Designing a minibinder against a Neisseria sicca RelE/ParE family toxin

The binder covers a mostly helical surface of this type II toxin-antitoxin system toxin, along with the edge of a neighbouring strand. The surface mixes hydrophobic side chains with polar ones, including several arginines.

Target sequence: MPPVKPFDIEISRQAQNDLLRFYRFYADQNLSDVGRRVLAAIRSSLNSLTAMPLSGRPVDETGLREWLVTFGKGGYVVLYYADVERSCIEVLKMKSQAELDYQNGGG

Starting binder, 71 residues: SRLREVLRRMARRFAEAGAKVGPPDELRDGRLVIMIFTPGQFYEIVVDPDPDRVEEALRAALEEVRRRAAR

The two are predicted to dock like this:
């Protein structure tokens, strides 16, 4: 089989902030072990994405894509751009389904 | 505390390099786990809770951040 060369990954400062926010959400509830497992799941999922960088759902005409990471009963949405010329995925920001449900449901 | 001062100082240095240091968490065996976030990856380090050991570990991580940025 031909080898699959994974793309490089660039995690924006906003996405770094988002990851830290996800961890703190659990750590603030004395559940930091869960927070670490969430980050590990996101890391593992992004590693898979680098091997199939065009698999995220297109969001609009600008080339932005969404990649879903499942965890337990919820998940995280990763907004990224696959730069084929540079063989790089650029992770722009992330949000949790809990944040999305809170914003949309209001309660 | 000396540990809080080390973490604050190193957080500033990581930020200057485009990275972030998460808050420490204690493991059952007394060691600390600290999350590191960089442009190329994010991971955890496990270190003795001694402030000097924590600073040593964070300086090593910062050197790695700087080395990867130079590529």
């Amino acid at each position: 089989m031909p080898p699959v060369k994974p793309f490089d990954i660039e995690i924006s400062r906003q996405a770094q902030n988002d990851l830290l926010r996800f961890y703190r959400f659990y750590a603030d509830q004395n559940l930091s072990d869960v927070g670490r497992r969430v980050l590990a799941a996101i890391r593992s999922s992004l590693n898979s994405l680098t091997a199939m960088p065009l698999s995220g759902r297109p969001v609009d005409e600008t080339g932005l894509r969404e990649w879903l990471v499942t965890f337990g009963k919820g998940g995280y949405v990763v907004l990224y751009y696959a730069d084929v010329e540079r063989s790089c995925i650029e992770v722009l920001k992330m949000k949790s389904q809990a944040e999305l449900d809170y914003q949309n449901g209001g309660g | 505390s000396r540990l809080r001062e080390v973490l604050r100082r190193m957080a500033r240095r990581f930020a200057e390099a485009g990275a972030k240091v998460g808050p420490p968490d204690e493991l059952r065996d007394g060691r600390l786990v600290i999350m590191i976030f960089t442009p190329g990856q994010f991971y955890e380090i496990v270190v003795d809770p001694d402030p000097d050991r924590v600073e040593e570990a964070l300086r090593a991580a910062l050197e790695e951040v700087r080395r990867r940025a130079a590529r």

In the starting design, binder Phe37 and Phe42 cover hydrophobic target residues including Leu19 and Leu39. Binder Pro39 makes a backbone hydrogen bond with target Ile11, and binder Asp25 pairs with target Arg36.

All structures and effects here are computed from models of the interface, not measured. Each step mutates the parent, the best design so far, and is compared with it. Mutations are always in the binder.

Step 1. Are aspartate 25 to glutamine, leucine 27 to isoleucine and phenylalanine 42 to glutamine tolerated without loss of affinity? Prediction: No, much affinity is lost. The model cannot place this variant reliably, so its contacts are unknown. In the parent, Phe42 lies against target Ile11, Leu19, Leu39, Ile42, Arg43 and Leu46. Polar glutamine probably suits that largely oily patch poorly, though Asp25 also gives up its charge.

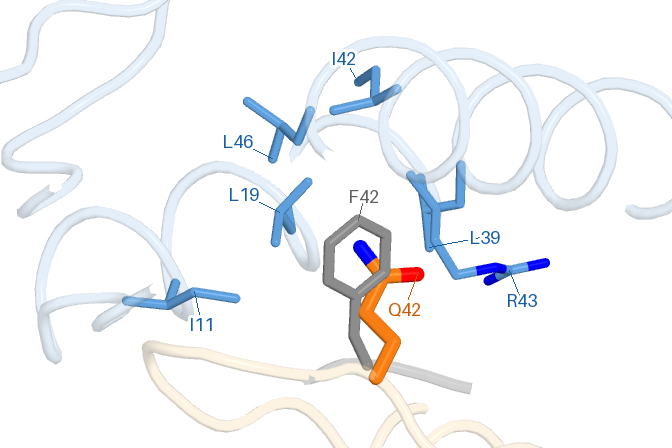
Phenylalanine 42 to glutamine, overlaid on the parent's pose, with the old side chain gray, the new one orange and target residues including Leu19 and Leu39 blue. Throughout, dashed lines are the polar contacts of just the one model drawn; a bond that most other predictions lack is treated as absent in the text.

Step 2. Assume proline 39 to glycine, glutamine 41 to leucine and phenylalanine 42 to leucine are introduced. Is binding expected to drop? Prediction: Yes, steeply, again with no dependable pose. Glycine may loosen the loop that bonds to the backbone of target Ile11, while leucine offers less surface than Phe42. The effects cannot be separated.

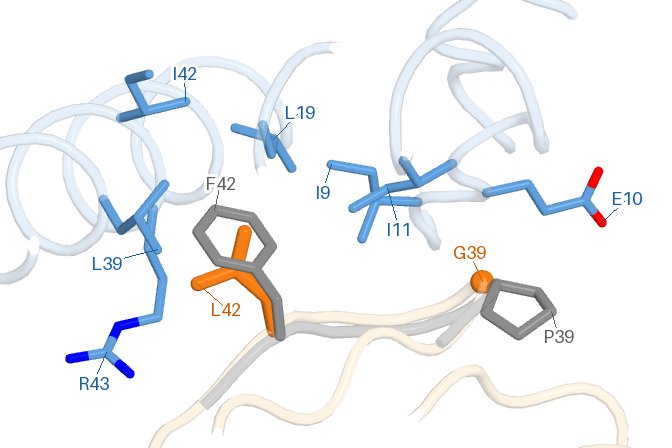
Phenylalanine 42 to leucine and proline 39 to glycine, near target Ile11, Leu19 and Leu39.

Step 3. How is the favourability of binding affected by lysine 20 to arginine, valine 33 to alanine and glutamine 41 to aspartate? Prediction: It goes up, and this variant becomes the parent. Arg20 keeps lysine's hydrogen bond to target Asn17 and adds one to Gln16, despite lying near the like charge of Arg13. Position 41, which only grazed target Ile11, now forms a salt bridge with Arg43. Ala33 gives up valine's contact with target Arg36, and binder Glu44 settles against that arginine. Any of these could contribute.

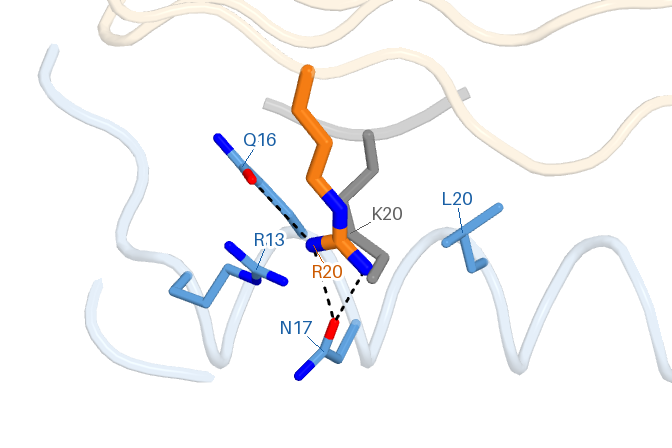
Lysine 20 to arginine, with target Arg13, Gln16 and Asn17.

Step 4. Are glycine 40 to threonine and glutamate 44 to arginine tolerated? Prediction: No, affinity is lost. Thr40, like glycine, merely brushes target Ile9 and Ile11. The likelier cause is position 44, where a salt bridge with target Arg36 gives way to two positive charges side by side.

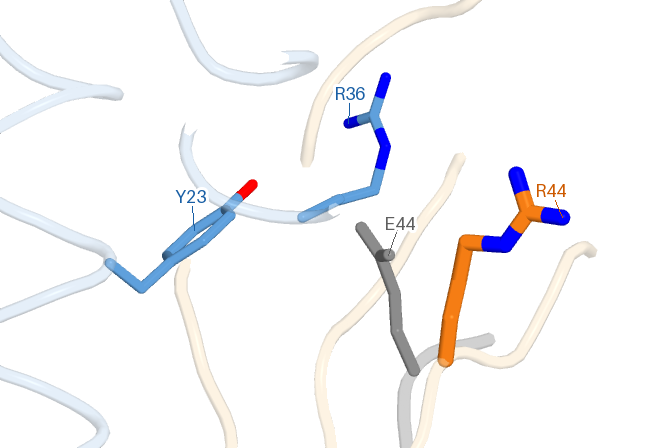
Glutamate 44 to arginine, with target Tyr23 and Arg36.

Step 5. Assume proline 23 to serine and alanine 33 to leucine are introduced. Is binding expected to drop? Prediction: Yes, sharply. Position 23 trades packing on target Leu20 for a backbone hydrogen bond to Arg24. Leu33 reaches target Tyr23 and Arg36, but binder Glu44 stops resting on Arg36, suggesting that the larger side chain crowds this spot.

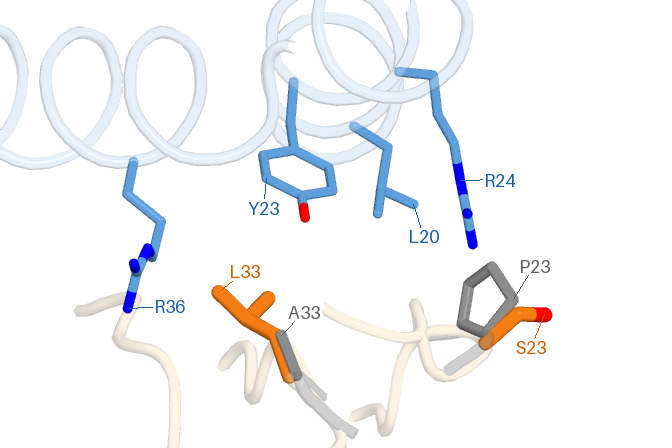
Alanine 33 to leucine and proline 23 to serine, among target Leu20, Tyr23, Arg24 and Arg36.

Step 6. How is the favourability of binding affected by arginine 28 to glutamine and glycine 40 to histidine? Prediction: It is essentially unaffected, and the parent stays. Position 28 loses only a glancing touch with target Asn30. His40 gains a hydrogen bond to the backbone of target Ile9, while binder Arg20 no longer leans on Arg13. These peripheral changes seem to be minor or to cancel.

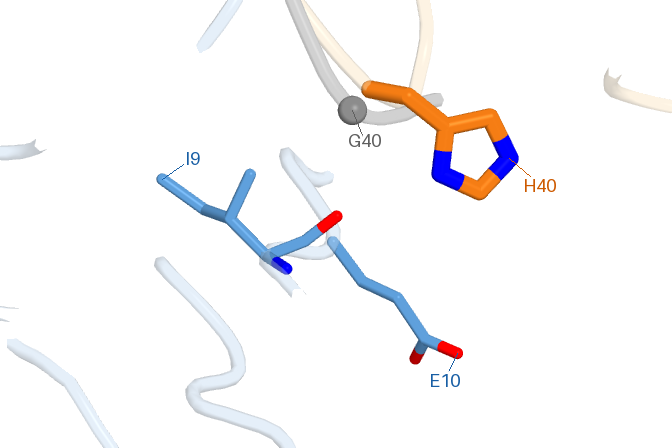
Glycine 40 to histidine, beside target Ile9 and Glu10.

Step 7. Are arginine 20 to asparagine, aspartate 41 to tryptophan and phenylalanine 42 to tyrosine tolerated? Prediction: No, affinity falls a long way. Asn20 still hydrogen-bonds to target Gln16 and Asn17. Trp41 abandons the Arg43 salt bridge and covers target Ile11, Ile42 and Leu46, which Phe42 used to touch. Tyr42 bonds to the target backbone at Leu39 and Ala40 and loses Leu19. The two bulky rings may be competing for one patch.

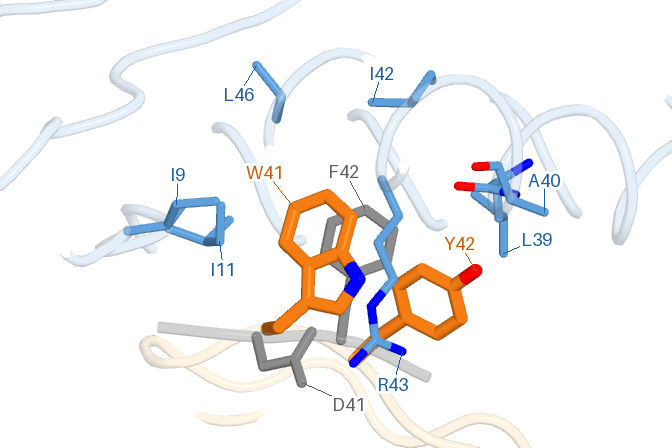
Phenylalanine 42 to tyrosine and aspartate 41 to tryptophan, against target Ile11, Leu39, Arg43 and Leu46.

Step 8. Assume arginine 8 to glutamate, arginine 20 to serine and methionine 35 to leucine are introduced. Is binding expected to drop? Prediction: Yes, it drops. Position 8 makes no lasting target contact either way. Ser20 loses arginine's hydrogen bonds, and Leu35 keeps target Leu20 but exchanges Leu39 for Leu19. The binder shifts, bringing its Asp25 to target Arg24 and breaking the backbone bond between its Pro39 and target Ile11. Those lost anchors plausibly explain the decline.

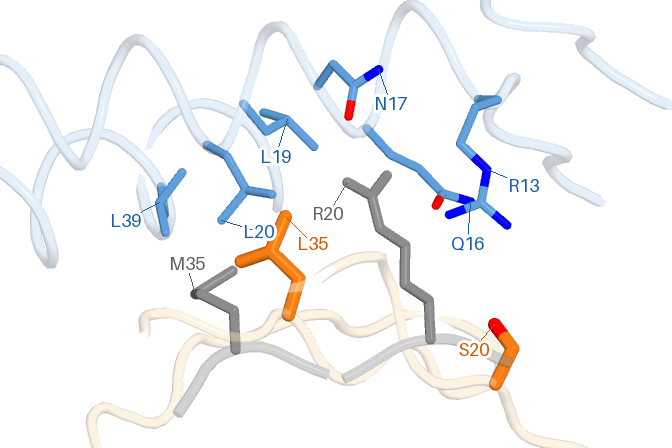
Methionine 35 to leucine and arginine 20 to serine, with target Gln16, Asn17, Leu19, Leu20 and Leu39.

Step 9. How is the favourability of binding affected by alanine 33 to methionine and phenylalanine 42 to leucine? Prediction: It goes down greatly. Leu42 holds target Leu39 and Arg43 but lets go of Ile11, Leu19, Ile42 and Leu46. Met33 reaches target Tyr23 and Arg36, and binder Glu44 again loses its packing there. Both thinner hydrophobic coverage and crowding could be responsible.

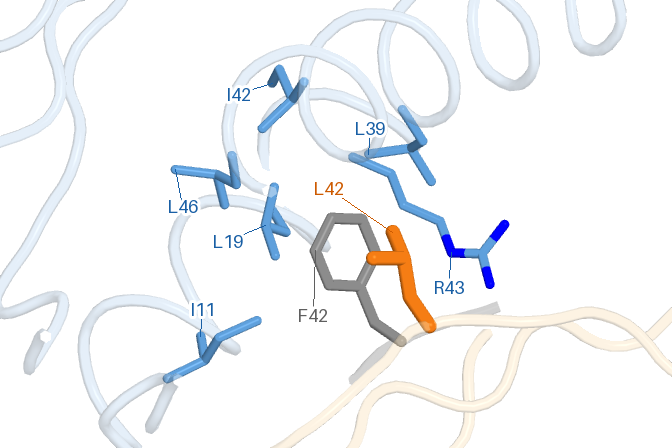
Phenylalanine 42 to leucine, with target Ile11, Leu19, Leu39 and Arg43.

Step 10. Are phenylalanine 37 to tyrosine and aspartate 41 to asparagine tolerated? Prediction: No, affinity declines. Tyr37 retains target Gln16, Leu19 and Leu20 and adds Leu39, but its hydroxyl may be costly among leucines. Neutral Asn41 loses the salt bridge to target Arg43, and binder Glu44 no longer packs against Arg36. The contacts single out no cause.

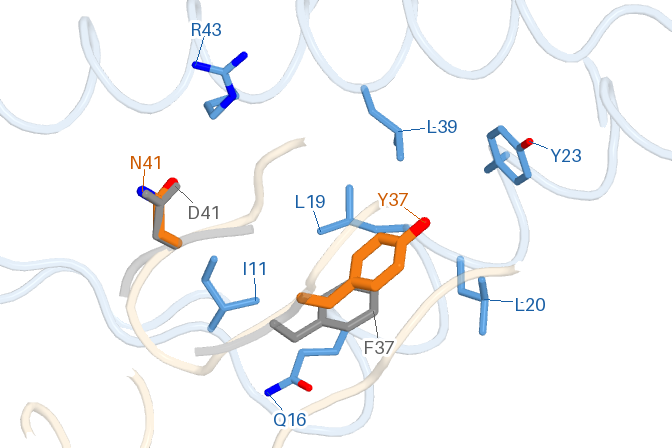
Phenylalanine 37 to tyrosine and aspartate 41 to asparagine, with target Leu19, Leu20, Leu39 and Arg43.

Step 11. Assume methionine 35 to proline and phenylalanine 42 to isoleucine are introduced. Is binding expected to drop? Prediction: No, it rises, and both mutations pass into the new parent. Pro35 keeps target Leu39 and swaps Leu20 for Tyr23. Ile42 covers less than phenylalanine but, unlike leucine, retains target Ile11 and Leu19. Its beta-branched shape, forking close to the backbone, may suit this strand position. Binder Pro23 also gains a backbone hydrogen bond to target Tyr23 and contact with Arg24, while binder Asp25 trades its hydrogen bond to Ser32 for packing on Arg36. The gain may come from this resettling, and neither mutation can be credited alone.

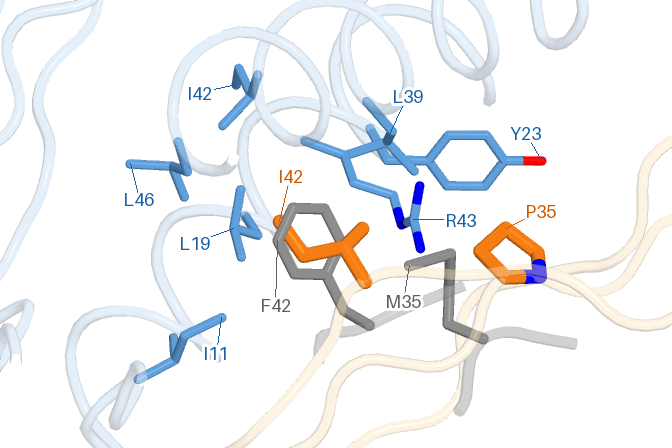
Phenylalanine 42 to isoleucine and methionine 35 to proline, with target Ile11, Leu19, Tyr23 and Leu39.

Step 12. How is the favourability of binding affected by arginine 20 to aspartate and alanine 33 to glutamate? Prediction: It goes down steeply. Asp20 forms a salt bridge with target Arg13, and Glu33 with Arg36. However, position 20 loses its bond to target Asn17, binder Pro23 its bond to Tyr23, and binder Pro35 its contact with Leu39. Matching charges apparently cannot make up for a poorer fit.

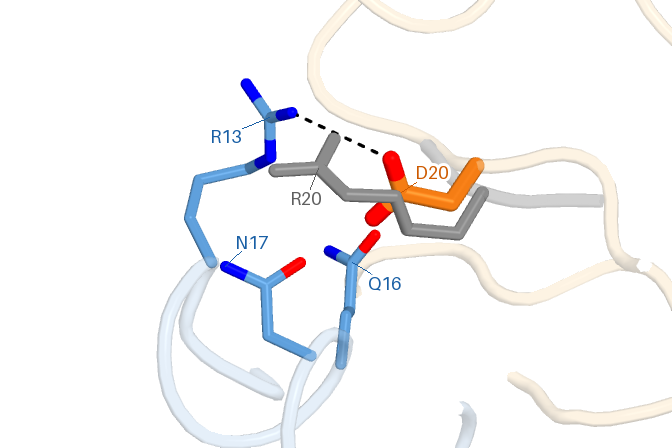
Arginine 20 to aspartate, with target Arg13, Gln16 and Asn17.

Step 13. Are arginine 20 to methionine, proline 24 to glycine and isoleucine 42 to valine tolerated? Prediction: Yes, affinity is about unchanged, and the parent is kept. Met20 replaces hydrogen bonding with packing along target Arg13, Gln16, Asn17 and Leu20, so length may matter more than charge here. Pro24 had little contact to lose. Val42, also beta-branched, keeps target Leu19 and Arg43 and exchanges Ile11 for Leu39.

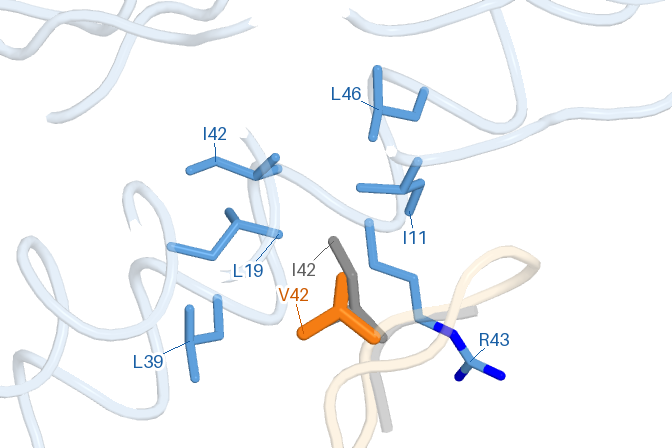
Isoleucine 42 to valine, with target Ile11, Leu19, Leu39 and Arg43.

Step 14. Assume phenylalanine 37 to methionine and glutamate 44 to threonine are introduced. Is binding expected to drop? Prediction: Yes, it weakens. Met37 keeps target Gln16, Leu19 and Leu20 but misses Leu39. Short, neutral Thr44 scarcely reaches target Arg36, ending the salt bridge. Either loss could matter.

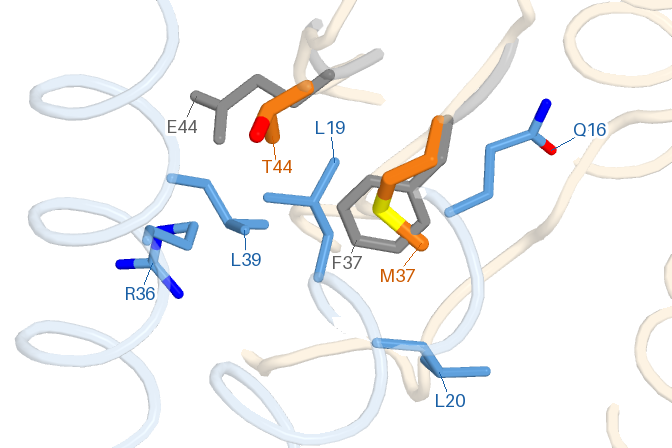
Phenylalanine 37 to methionine and glutamate 44 to threonine, with target Leu19, Leu20, Arg36 and Leu39.

Step 15. How is the favourability of binding affected by aspartate 25 to alanine and aspartate 41 to glutamine? Prediction: It hardly changes, so the parent stands. Ala25 still touches target Arg36 but forms no salt bridge, and Gln41 loses the bridge to Arg43. Both ion pairs seem dispensable here, perhaps because water competes for these charges and binder Glu44 remains to partner Arg36.

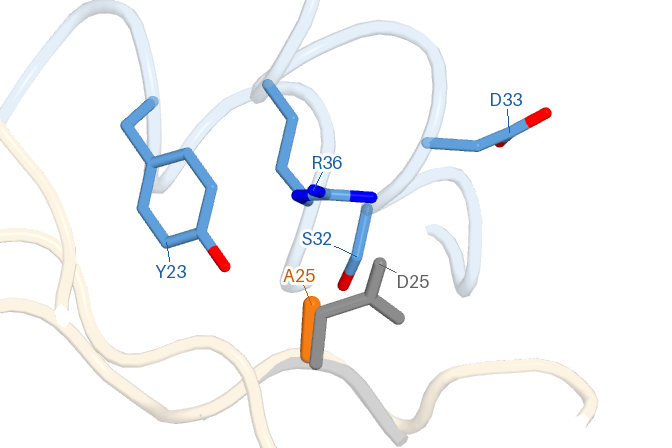
Aspartate 25 to alanine, with target Ser32 and Arg36.

Step 16. Are alanine 33 to glutamate and threonine 38 to serine tolerated? Prediction: No, the loss of affinity is large. Position 38 only skims target Ile11 and Gln16 either way, so suspicion falls on Glu33. It bridges to target Arg36, but binder Glu44 loses its own bridge, binder Asp25 its packing there, and binder Pro23 its bond to Tyr23. As with leucine and methionine, a long side chain at 33 seems to displace its neighbours.

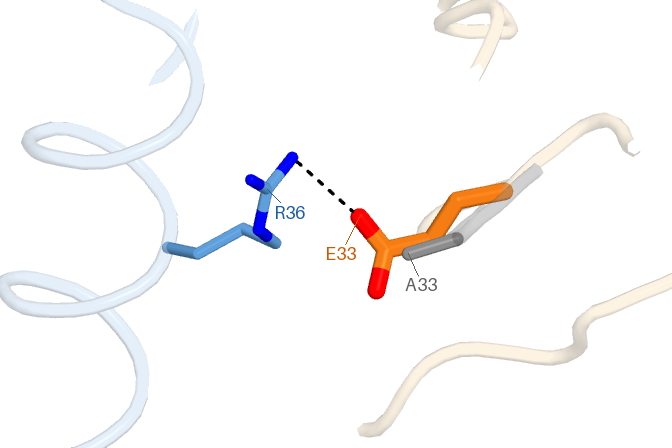
Alanine 33 to glutamate, beside target Arg36.

Step 17. Assume glycine 18 to serine and glutamate 44 to lysine are introduced. Is binding expected to drop? Prediction: Yes, severely, and no trustworthy pose emerges. Lysine probably repels target Arg36, which glutamate attracted. Serine may also disturb the loop where Gly18 makes a backbone hydrogen bond to target Gln16.

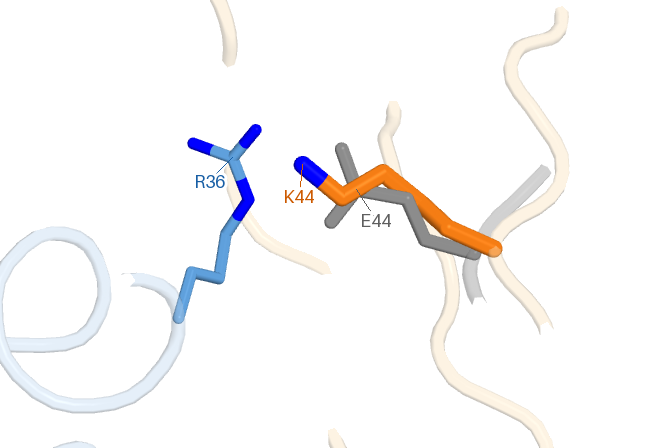
Glutamate 44 to lysine, overlaid on the parent's pose beside target Arg36.

The best design is the one from step 11, which also carries the mutations of step 3. Its interface is modelled with confidence, and it is predicted to bind far better than the starting design.

Final binder: SRLREVLRRMARRFAEAGARVGPPDELRDGRLAIPIFTPGDIYEIVVDPDPDRVEEALRAALEEVRRRAAR

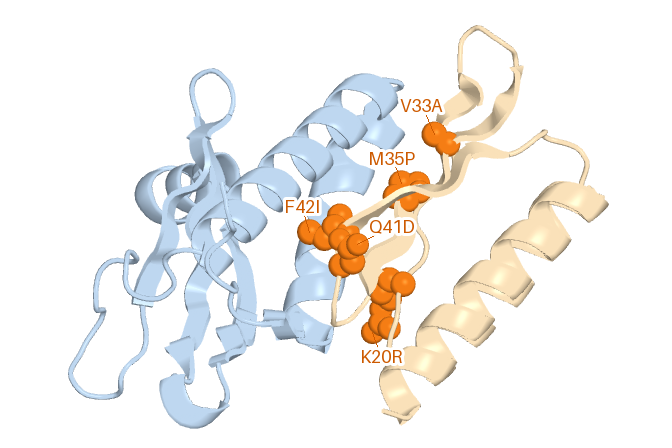
The whole final complex, with the target pale blue, the binder pale orange and side chains that differ from the start as orange spheres.

What does this target want from a binder? Bearing in mind that mutations were always tried together, the predictions favor a hydrophobic centre over target Ile11, Leu19, Leu20, Tyr23 and Leu39. The binder supplies it with phenylalanine at 37, proline at 35, and isoleucine or valine at 42. Around it, binder Gly18, Pro23 and Pro39 provide backbone hydrogen bonds, and position 20 does best with a long side chain such as arginine or methionine. At target Arg36, the predictions favor glutamate at binder position 44, with a small alanine at 33 leaving it room. The acids at 25 and 41 appear optional.

The predictions weigh against long side chains at 33, short polar ones at 20, a positive charge at 44, and glutamine, tyrosine or leucine at 42. An added salt bridge is not expected to help if it unsettles the contacts already in place.